Substitutions in a minibinder against a bacterial FAS1-like dehydratase domain

The starting design is a 79-residue minibinder that lays its first strand along an edge strand of the target, a bacterial FAS1-like dehydratase domain-containing protein, and rests two helices on the neighbouring surface. All structures here are modelled, so every effect on binding is a prediction and not a measurement.

Target sequence: MVDQSAVGRRFTPVTAHVEAGRLRYFLDTLGETNPVYRDTTAAKAAGLAAPPIPPTYLFCLEMLDNEKPFEFLEALEIDLGRVLHGEQSFTYHAPVMVGDTLTFSPQVTSVADKKGGAMTLIGVETTVTNQHGVHVADTTRTIVVRNG

Starting binder sequence: MPERYRIRLRRLMLFTPEAGDPDAEAQKEVYRIGVAVAMERPEAAPNFVRVFRRRYPNVKLSPAARRVLRELLEAAERR

A model of the two together, with the target as the first chain:
Amino acid sequence: MVDQSAVGRRFTPVTAHVEAGRLRYFLDTLGETNPVYRDTTAAKAAGLAAPPIPPTYLFCLEMLDNEKPFEFLEALEIDLGRVLHGEQSFTYHAPVMVGDTLTFSPQVTSVADKKGGAMTLIGVETTVTNQHGVHVADTTRTIVVRNG
Amino acid sequence: MPERYRIRLRRLMLFTPEAGDPDAEAQKEVYRIGVAVAMERPEAAPNFVRVFRRRYPNVKLSPAARRVLRELLEAAERR
Repeated sequence: MVDQSAVGRRFTPVTAHVEAGRLRYFLDTLGETNPVYRDTTAAKAAGLAAPPIPPTYLFCLEMLDNEKPFEFLEALEIDLGRVLHGEQSFTYHAPVMVGDTLTFSPQVTSVADKKGGAMTLIGVETTVTNQHGVHVADTTRTIVVRNG
Repeated sequence: MPERYRIRLRRLMLFTPEAGDPDAEAQKEVYRIGVAVAMERPEAAPNFVRVFRRRYPNVKLSPAARRVLRELLEAAERR
């Protein structure tokens, strides 16, 4: 079982680069055709310095080049097979665009027992900053773990 | 103004391919890209699968990765 003392624990920050080629592949699979996401001229006409990312692409950026994407589960001694469910939400505070370099800084923010101790809910909040130190986004991840 | 999106992570979408697996990159794409596409637009899951299979026509996915693809497609049908 994950102990309440895990609250406040931080894990290795992840760095990711927003590269146009990888974004285009994502957009192709998504079926997104708006030129704002692909064409710098269209993005500038919309008031951006470069093409922005679609909202869920932040998930890809955190995971794509991360060699140990489940390090926090290992550090908390959670067997992946016991993870029943997870949710993630994104809150943007500033644009994220092609050419940005992002740093994802995760921290455990909550541990709660549910169903009489049969399950544990773990909240992880991740601060996302860009190459200029600007706080561009937060992600919130809730992981449900079976204890039996 | 903050924008919030609620996206579900299924436990099967958190798997890691075996070390030395020649299909590791393709399997990572199922949960790293396919999941995000389906979170953004559930109805896009069939398009993701078509593009993915074209890119990796001979990939050998684990049973878990195949189940994730099936679940993404099933979720699209319910929408």

The binder's strand and the loop after it form backbone hydrogen bonds with target Gly86, Gln88, Phe90 and Tyr92. Its first helix crosses a helical surface that includes target Tyr25, Phe26, Thr56, Phe59, Met63 and Leu64, while its second helix lies by target Tyr25, Asp28, Thr29 and Leu30. Each mutant is made from, and compared with, the best design so far, called the working design. Substitutions always refer to the binder.

1. p.Glu40Ala shortens a first-helix residue that touches target Leu30 and Pro55 and hydrogen-bonds to Thr56, including its backbone. The substitution seems to leave predicted affinity intact and is not kept. Alanine retains only a contact with target Thr56, while binder Arg41 gains a hydrogen bond to the backbone of target Gly31. Removing a partly buried charge may offset the lost bonds.

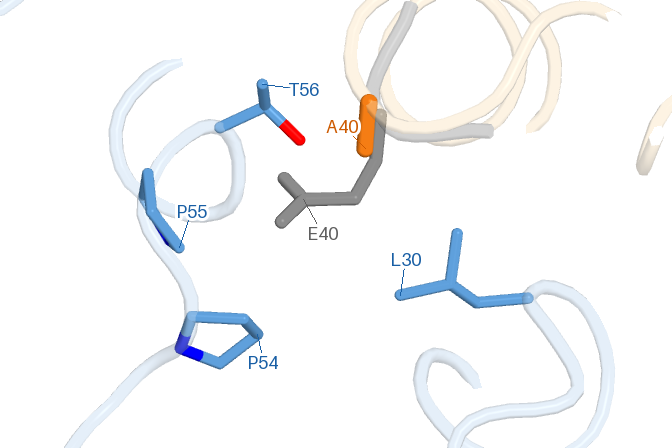
p.Glu40Ala with target Leu30, Pro54, Pro55 and Thr56, showing the old side chain in gray, the new one in orange and target residues in blue. Throughout, dashed lines are the polar contacts of just the one model drawn; some don't hold up in repeat predictions, and the text doesn't count them.

2. p.Glu40Gln replaces the same Thr56-bonded glutamate with its neutral amide. In this model, it appears to leave the binder better at binding the target, and the mutant becomes the working design. Glutamine preserves the glutamate's contacts and hydrogen bonds, and binder Arg41 again reaches target Gly31. Glutamine probably avoids the cost of burying a charge without giving up the bonds, as alanine does.

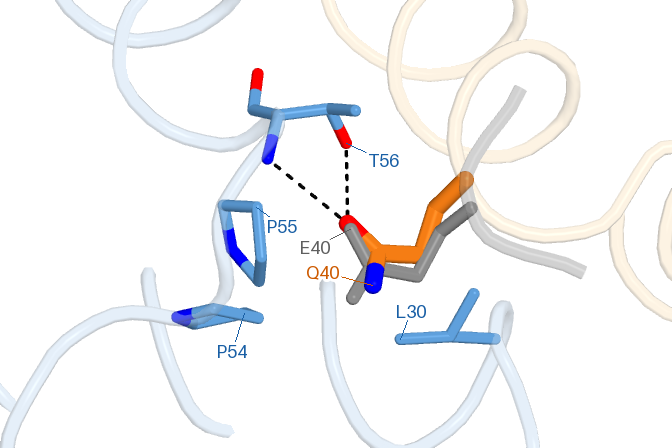
p.Glu40Gln beside target Leu30, Pro54, Pro55 and Thr56.

3. p.Ala36Gln enlarges a first-helix residue that sits against target Phe26 and Phe59 and bonds through its backbone to Thr56. With it, the modelled binder holds the target far less firmly, and it is dropped. Glutamine reaches target Cys60, but the backbone bond goes, and neighbouring binder Val37 loses target Phe26 and Thr29. A long polar side chain likely crowds this tight, nonpolar spot and displaces the helix.

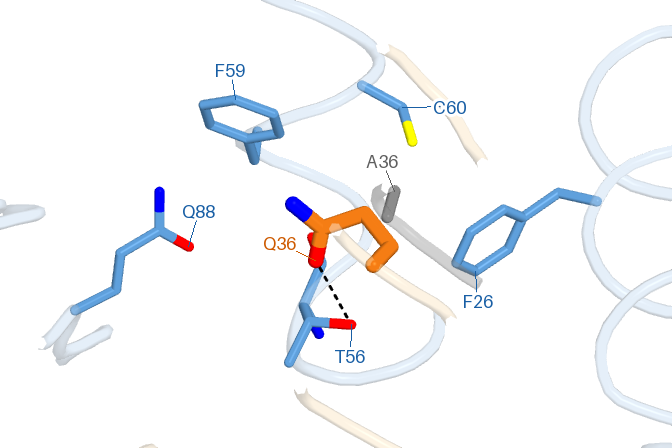
p.Ala36Gln among target Phe26, Thr56, Phe59, Cys60 and Gln88.

4. p.Leu9Ile alters a loop residue that touches target His85 and pairs its backbone with Gly86. The change seems to do nothing to predicted binding and is not kept. Isoleucine stays against target His85 and adds Gln88, but loses the bond to Gly86, which may amount to an even trade.

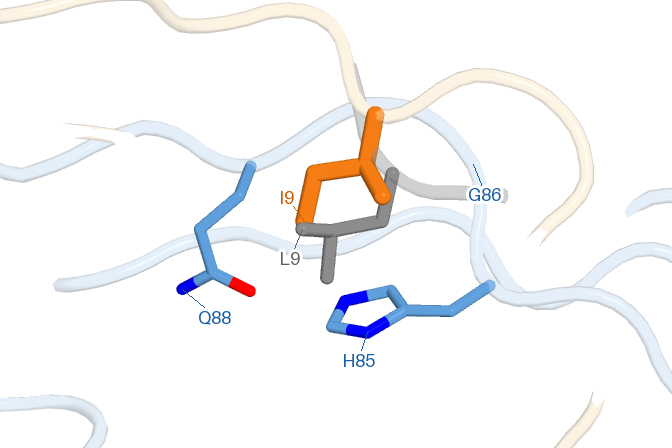
p.Leu9Ile near target His85, Gly86 and Gln88.

5. p.Ile7Phe/p.Val35Thr changes a strand residue that touches target Phe90 and pairs with Gln88, along with a first-helix residue against target Phe59. What the pair does, basically, is boost predicted binding, and both enter the working design. Binder Phe7 keeps the old interactions and extends to target Thr56, while binder Thr35 stays on Phe59. Binder Tyr31 also gains target Phe59 and a hydrogen bond to His85. The larger ring plausibly fills space between the target's strand and helix, though neither substitution is tested alone.

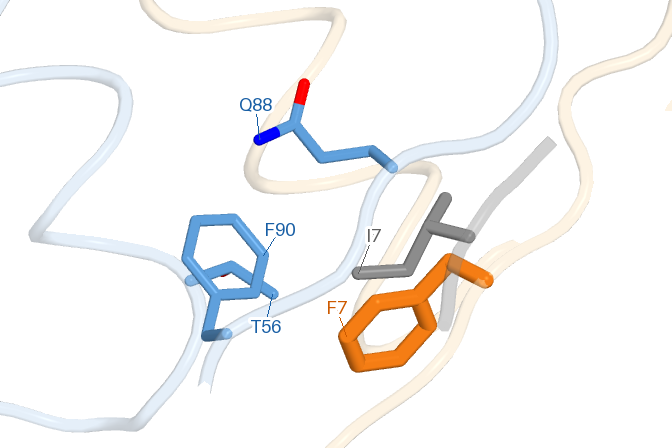
p.Ile7Phe with target Thr56, Gln88 and Phe90.

6. p.Met39Ser/p.Arg55Met replaces a first-helix methionine lodged among target Thr56, Phe59, Gln88 and Phe90, and a second-helix arginine lying on target Tyr25. The pair seems to diminish predicted affinity sharply and is discarded. Binder Met55 still meets target Tyr25, but binder Ser39 only grazes Thr56. An emptied pocket at position 39 is the likelier cause, although the arginine's loss may contribute.

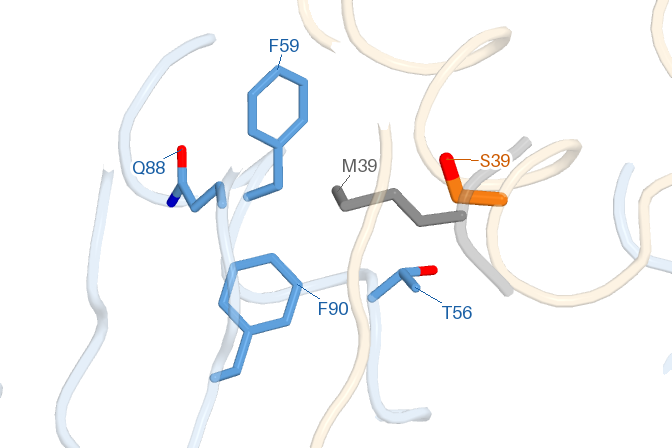
p.Met39Ser among target Thr56, Phe59, Gln88 and Phe90.

7. p.Phe48Tyr adds a hydroxyl to a second-helix ring that rests on target Thr29. In this model, it appears to leave the binder worse at binding the target, and it is not kept. The Thr29 contact survives, while the distant loop rearranges and binder Leu12 loses its backbone bond to target His85. The local contacts do not explain the decline.

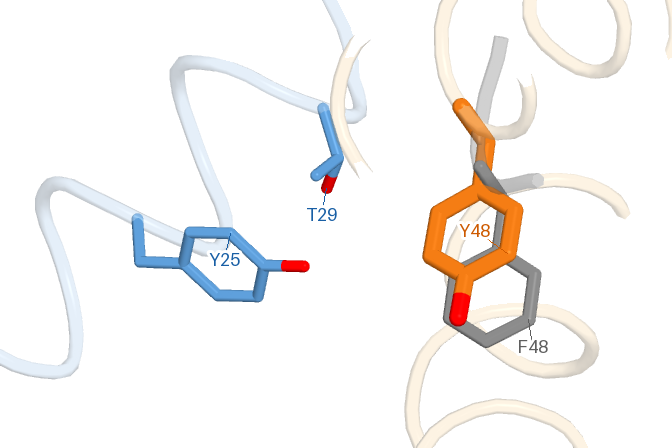
p.Phe48Tyr beside target Tyr25 and Thr29.

8. p.Phe15Arg/p.Phe48Leu replaces a loop phenylalanine that brushes target Phe70 and Leu80, and the second-helix ring on target Thr29. With these substitutions, the binder is predicted to hold the target far less firmly, and both are dropped. The model cannot place this mutant on the target reliably, so its contacts cannot be read. Either ring might support the binder's own fold, but that is conjecture.

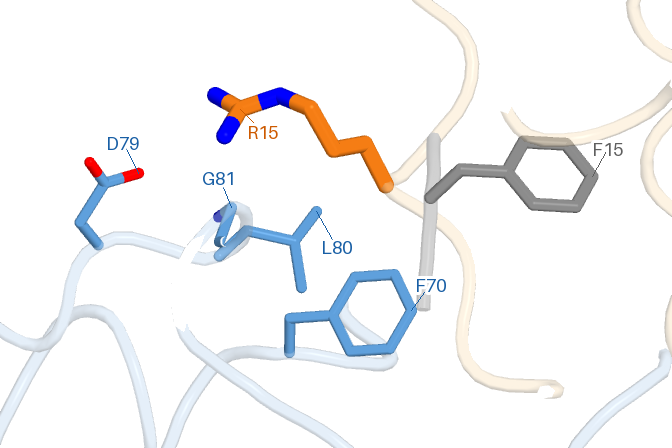
p.Phe15Arg, with the mutant laid onto the earlier design's pose, near target Phe70, Asp79, Leu80 and Gly81.

9. p.Val51Glu puts an acid in the second helix, where valine touches target Tyr25, Asp28 and Thr29. The change seems to hurt predicted binding and is not kept. Glutamate retains only target Thr29. It probably covers the tyrosine ring less well than valine and is repelled by target Asp28.

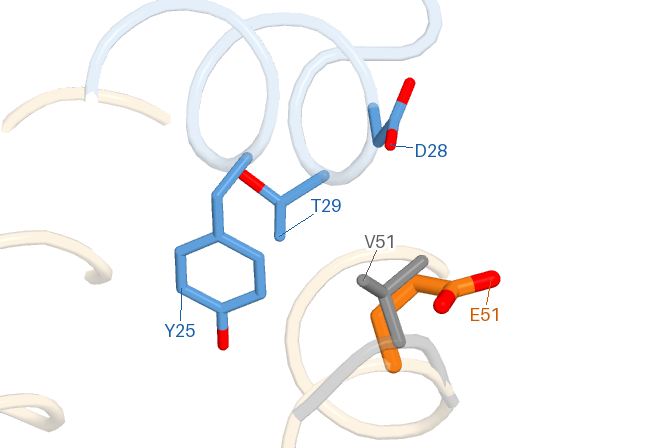
p.Val51Glu with target Tyr25, Asp28 and Thr29.

10. p.Tyr31Gln/p.Met39Leu changes two first-helix residues. The tyrosine touches target Phe59 and Met63 and hydrogen-bonds to His85, and the methionine sits among target Thr56, Phe59, Gln88 and Phe90. What the pair does is reduce predicted binding, so it is set aside. Binder Gln31 loses the hydrogen bond and only skims target Phe59 and Phe70, while binder Leu39 no longer reaches Phe59 or Phe90. Thinner coverage of these aromatic rings, at either position or both, is the likely reason.

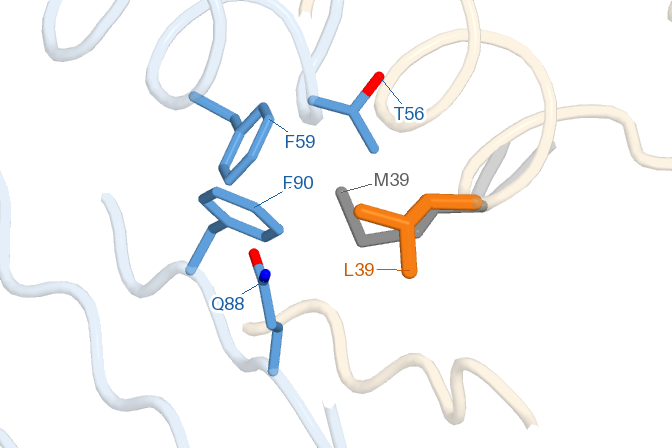
p.Met39Leu among target Thr56, Phe59, Gln88 and Phe90.

11. p.Glu3Arg reverses the charge of a strand residue whose backbone pairs with target Tyr92. It seems to leave predicted affinity about where it was and is not kept. Arginine makes the same backbone bond, which suggests that the side chain matters little here.

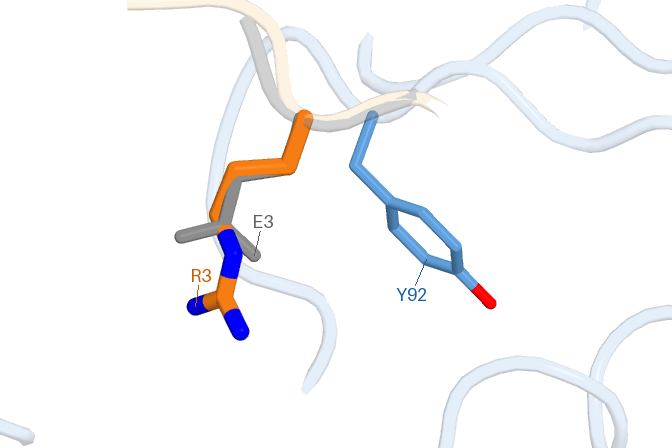
p.Glu3Arg beside target Tyr92.

12. p.Arg4Glu/p.Arg8Gln removes two strand arginines, the first lightly touching target Phe90 and Thr91, the second Gly86 and Glu87. In this model, the pair appears to leave the binder worse at binding the target, and it is dropped. Binder Glu4 remains peripheral and binder Gln8 gains a hydrogen bond to target Glu87, but binder Arg32 loses its bonds to the backbone of target Met63 and Leu64. Less positive charge near target Glu87 may play a part, though the two effects cannot be separated.

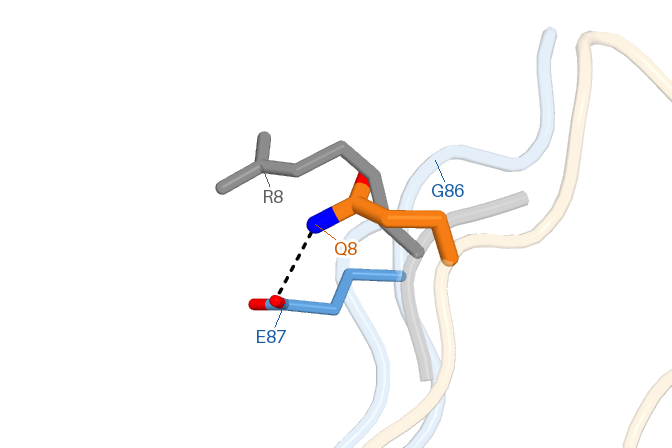
p.Arg8Gln near target Gly86 and Glu87.

13. p.Arg32Phe replaces a first-helix arginine that lies on target Met63 and Leu64 and hydrogen-bonds to their backbone. With it, the modelled binder holds the target more firmly, and the mutant becomes the working design. The ring gives up those bonds but nestles among target Phe59, Met63, Leu64, Pro69 and Phe70. This patch is nonpolar, so burying it under a hydrophobic side chain is probably worth more than the arginine's bonds.

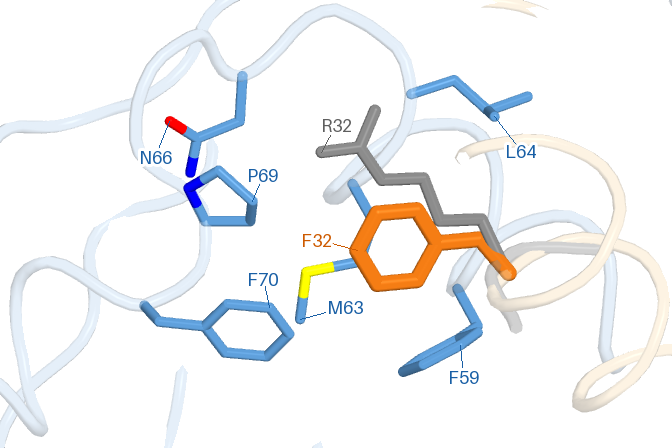
p.Arg32Phe with target Phe59, Met63, Leu64, Asn66, Pro69 and Phe70.

14. p.Phe32Ile puts an aliphatic residue in place of the ring in that patch. The change seems to make little difference to predicted binding, and phenylalanine stays. Isoleucine keeps target Phe59, Met63 and Leu64, and trades Pro69 and Phe70 for Cys60. The site apparently needs hydrophobic bulk more than an aromatic ring.

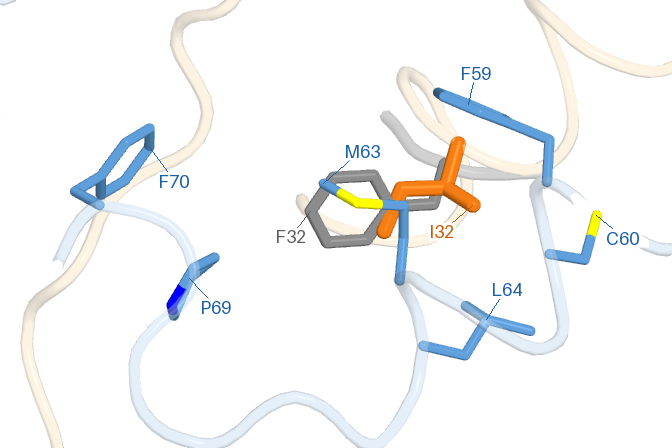
p.Phe32Ile among target Phe59, Cys60, Met63, Leu64, Pro69 and Phe70.

15. p.Arg41Phe/p.Phe52Lys changes a loop arginine that forms a salt bridge with target Glu32 and bonds to the backbone of Leu30 and Gly31, plus a second-helix phenylalanine that just brushes target Tyr25. What the pair does is greatly reduce predicted binding, and it is discarded. Binder Phe41 touches only target Leu30, and binder Lys52 finds no lasting partner. The lost polar anchor is a plausible cause, but a lysine at position 52 could also unsettle the binder's core.

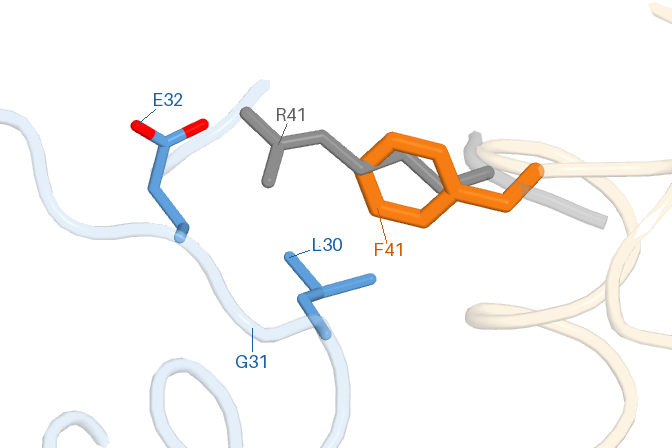
p.Arg41Phe beside target Leu30, Gly31 and Glu32.

16. p.Phe32Trp enlarges the ring that sits among target Phe59, Met63, Leu64, Pro69 and Phe70. It seems to leave predicted affinity intact and is not kept. Tryptophan touches the same residues, so the patch appears to have room for extra bulk without rewarding it.

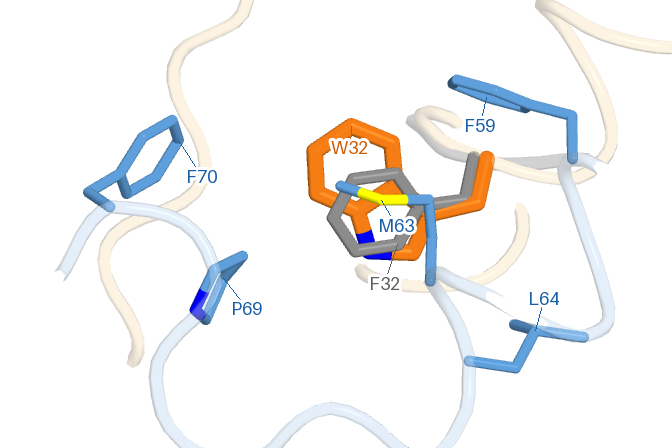
p.Phe32Trp among target Phe59, Met63, Leu64, Pro69 and Phe70.

17. p.Leu9Ile returns on the current working design, where the leucine still touches target His85 and pairs with Gly86. In this model, it appears to leave the binder no better or worse at binding the target, and leucine stays. This time isoleucine keeps both interactions. The two isomers look interchangeable in either background.

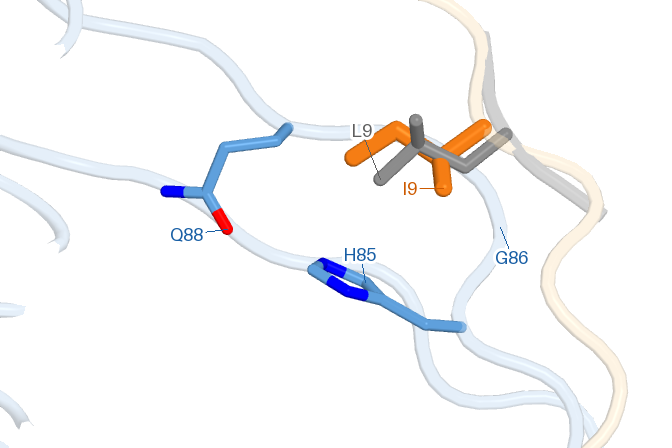
p.Leu9Ile in the later working design, near target His85, Gly86 and Gln88.

18. p.Met13Glu/p.Leu14Met changes adjacent loop residues. The methionine touches target Phe70, Leu73, Val83 and His85 and pairs its backbone with Val83, while the leucine only skims target Leu80 and Gly81. With the pair, the binder is predicted to hold the target more firmly, and both are kept. Binder Met14 takes over the Val83 bond and settles among target Phe70, Val83, Leu84, His85 and Ile143, leaving binder Glu13 at the margin. Binder Leu12 replaces Arg11 as the backbone partner of target His85. The loop seems to slip by one residue and seat a methionine better, an effect that cannot be assigned to either substitution alone.

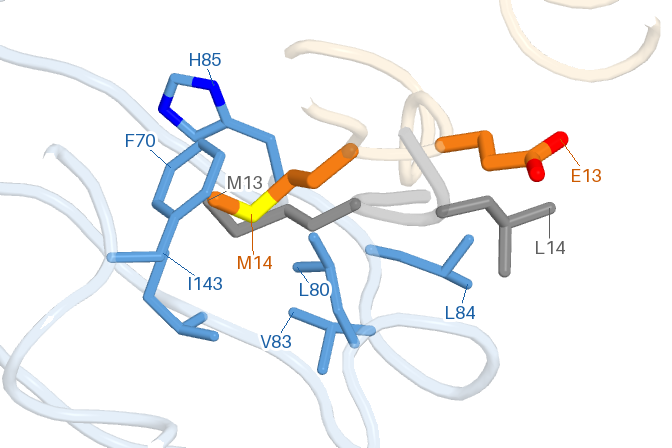
p.Met13Glu/p.Leu14Met, with the old binder laid onto the new pose, near target Phe70, Leu80, Val83, Leu84, His85 and Ile143.

The best design overall carries p.Ile7Phe/p.Met13Glu/p.Leu14Met/p.Arg32Phe/p.Val35Thr/p.Glu40Gln. It is predicted to bind far better than the starting design, and its interface is modelled with confidence.

Final binder sequence: MPERYRFRLRRLEMFTPEAGDPDAEAQKEVYFIGTAVAMQRPEAAPNFVRVFRRRYPNVKLSPAARRVLRELLEAAERR

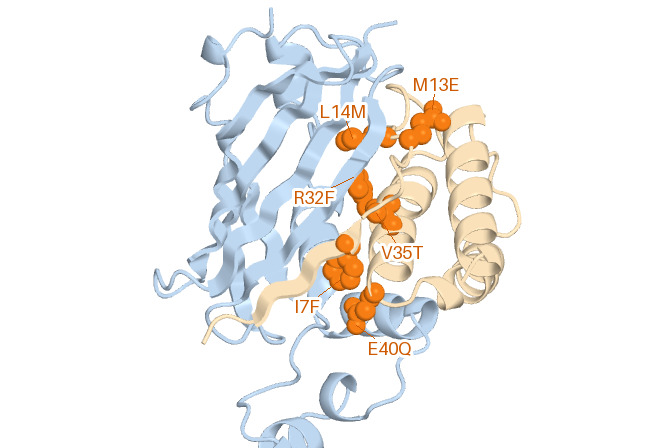
The whole final complex, with the target in pale blue, the binder in pale orange and side chains that differ from the start as orange spheres.

The predictions favor a binder that pairs its backbone along the target's edge strand, from Val83 to Tyr92, and covers the adjacent nonpolar surface. Along that strand, binder position 3 tolerates either charge and position 9 takes leucine or isoleucine. Phenylalanine at 7, against target Thr56 and Phe90, and methionine at 14, by target Phe70 and Ile143, are favored in combination with their partner substitutions.

In the binder's first helix, the predictions favor a sizeable hydrophobic residue at 32 over target Phe59, Met63 and Leu64, a small one at 36, and a neutral amide at 40 to bond with target Thr56. Binder Tyr31, Met39 and Arg41, the last paired with target Glu32, look worth keeping, though each is changed only alongside another residue. In the second helix, phenylalanine at 48 and valine at 51 suit the surface around target Thr29.

The models disfavor a long polar side chain at binder position 36, a hydroxyl on the ring at 48 and an acid at 51 near target Asp28. They also argue against removing the strand arginines at 4 and 8 together, or the phenylalanines at 15 and 48 together.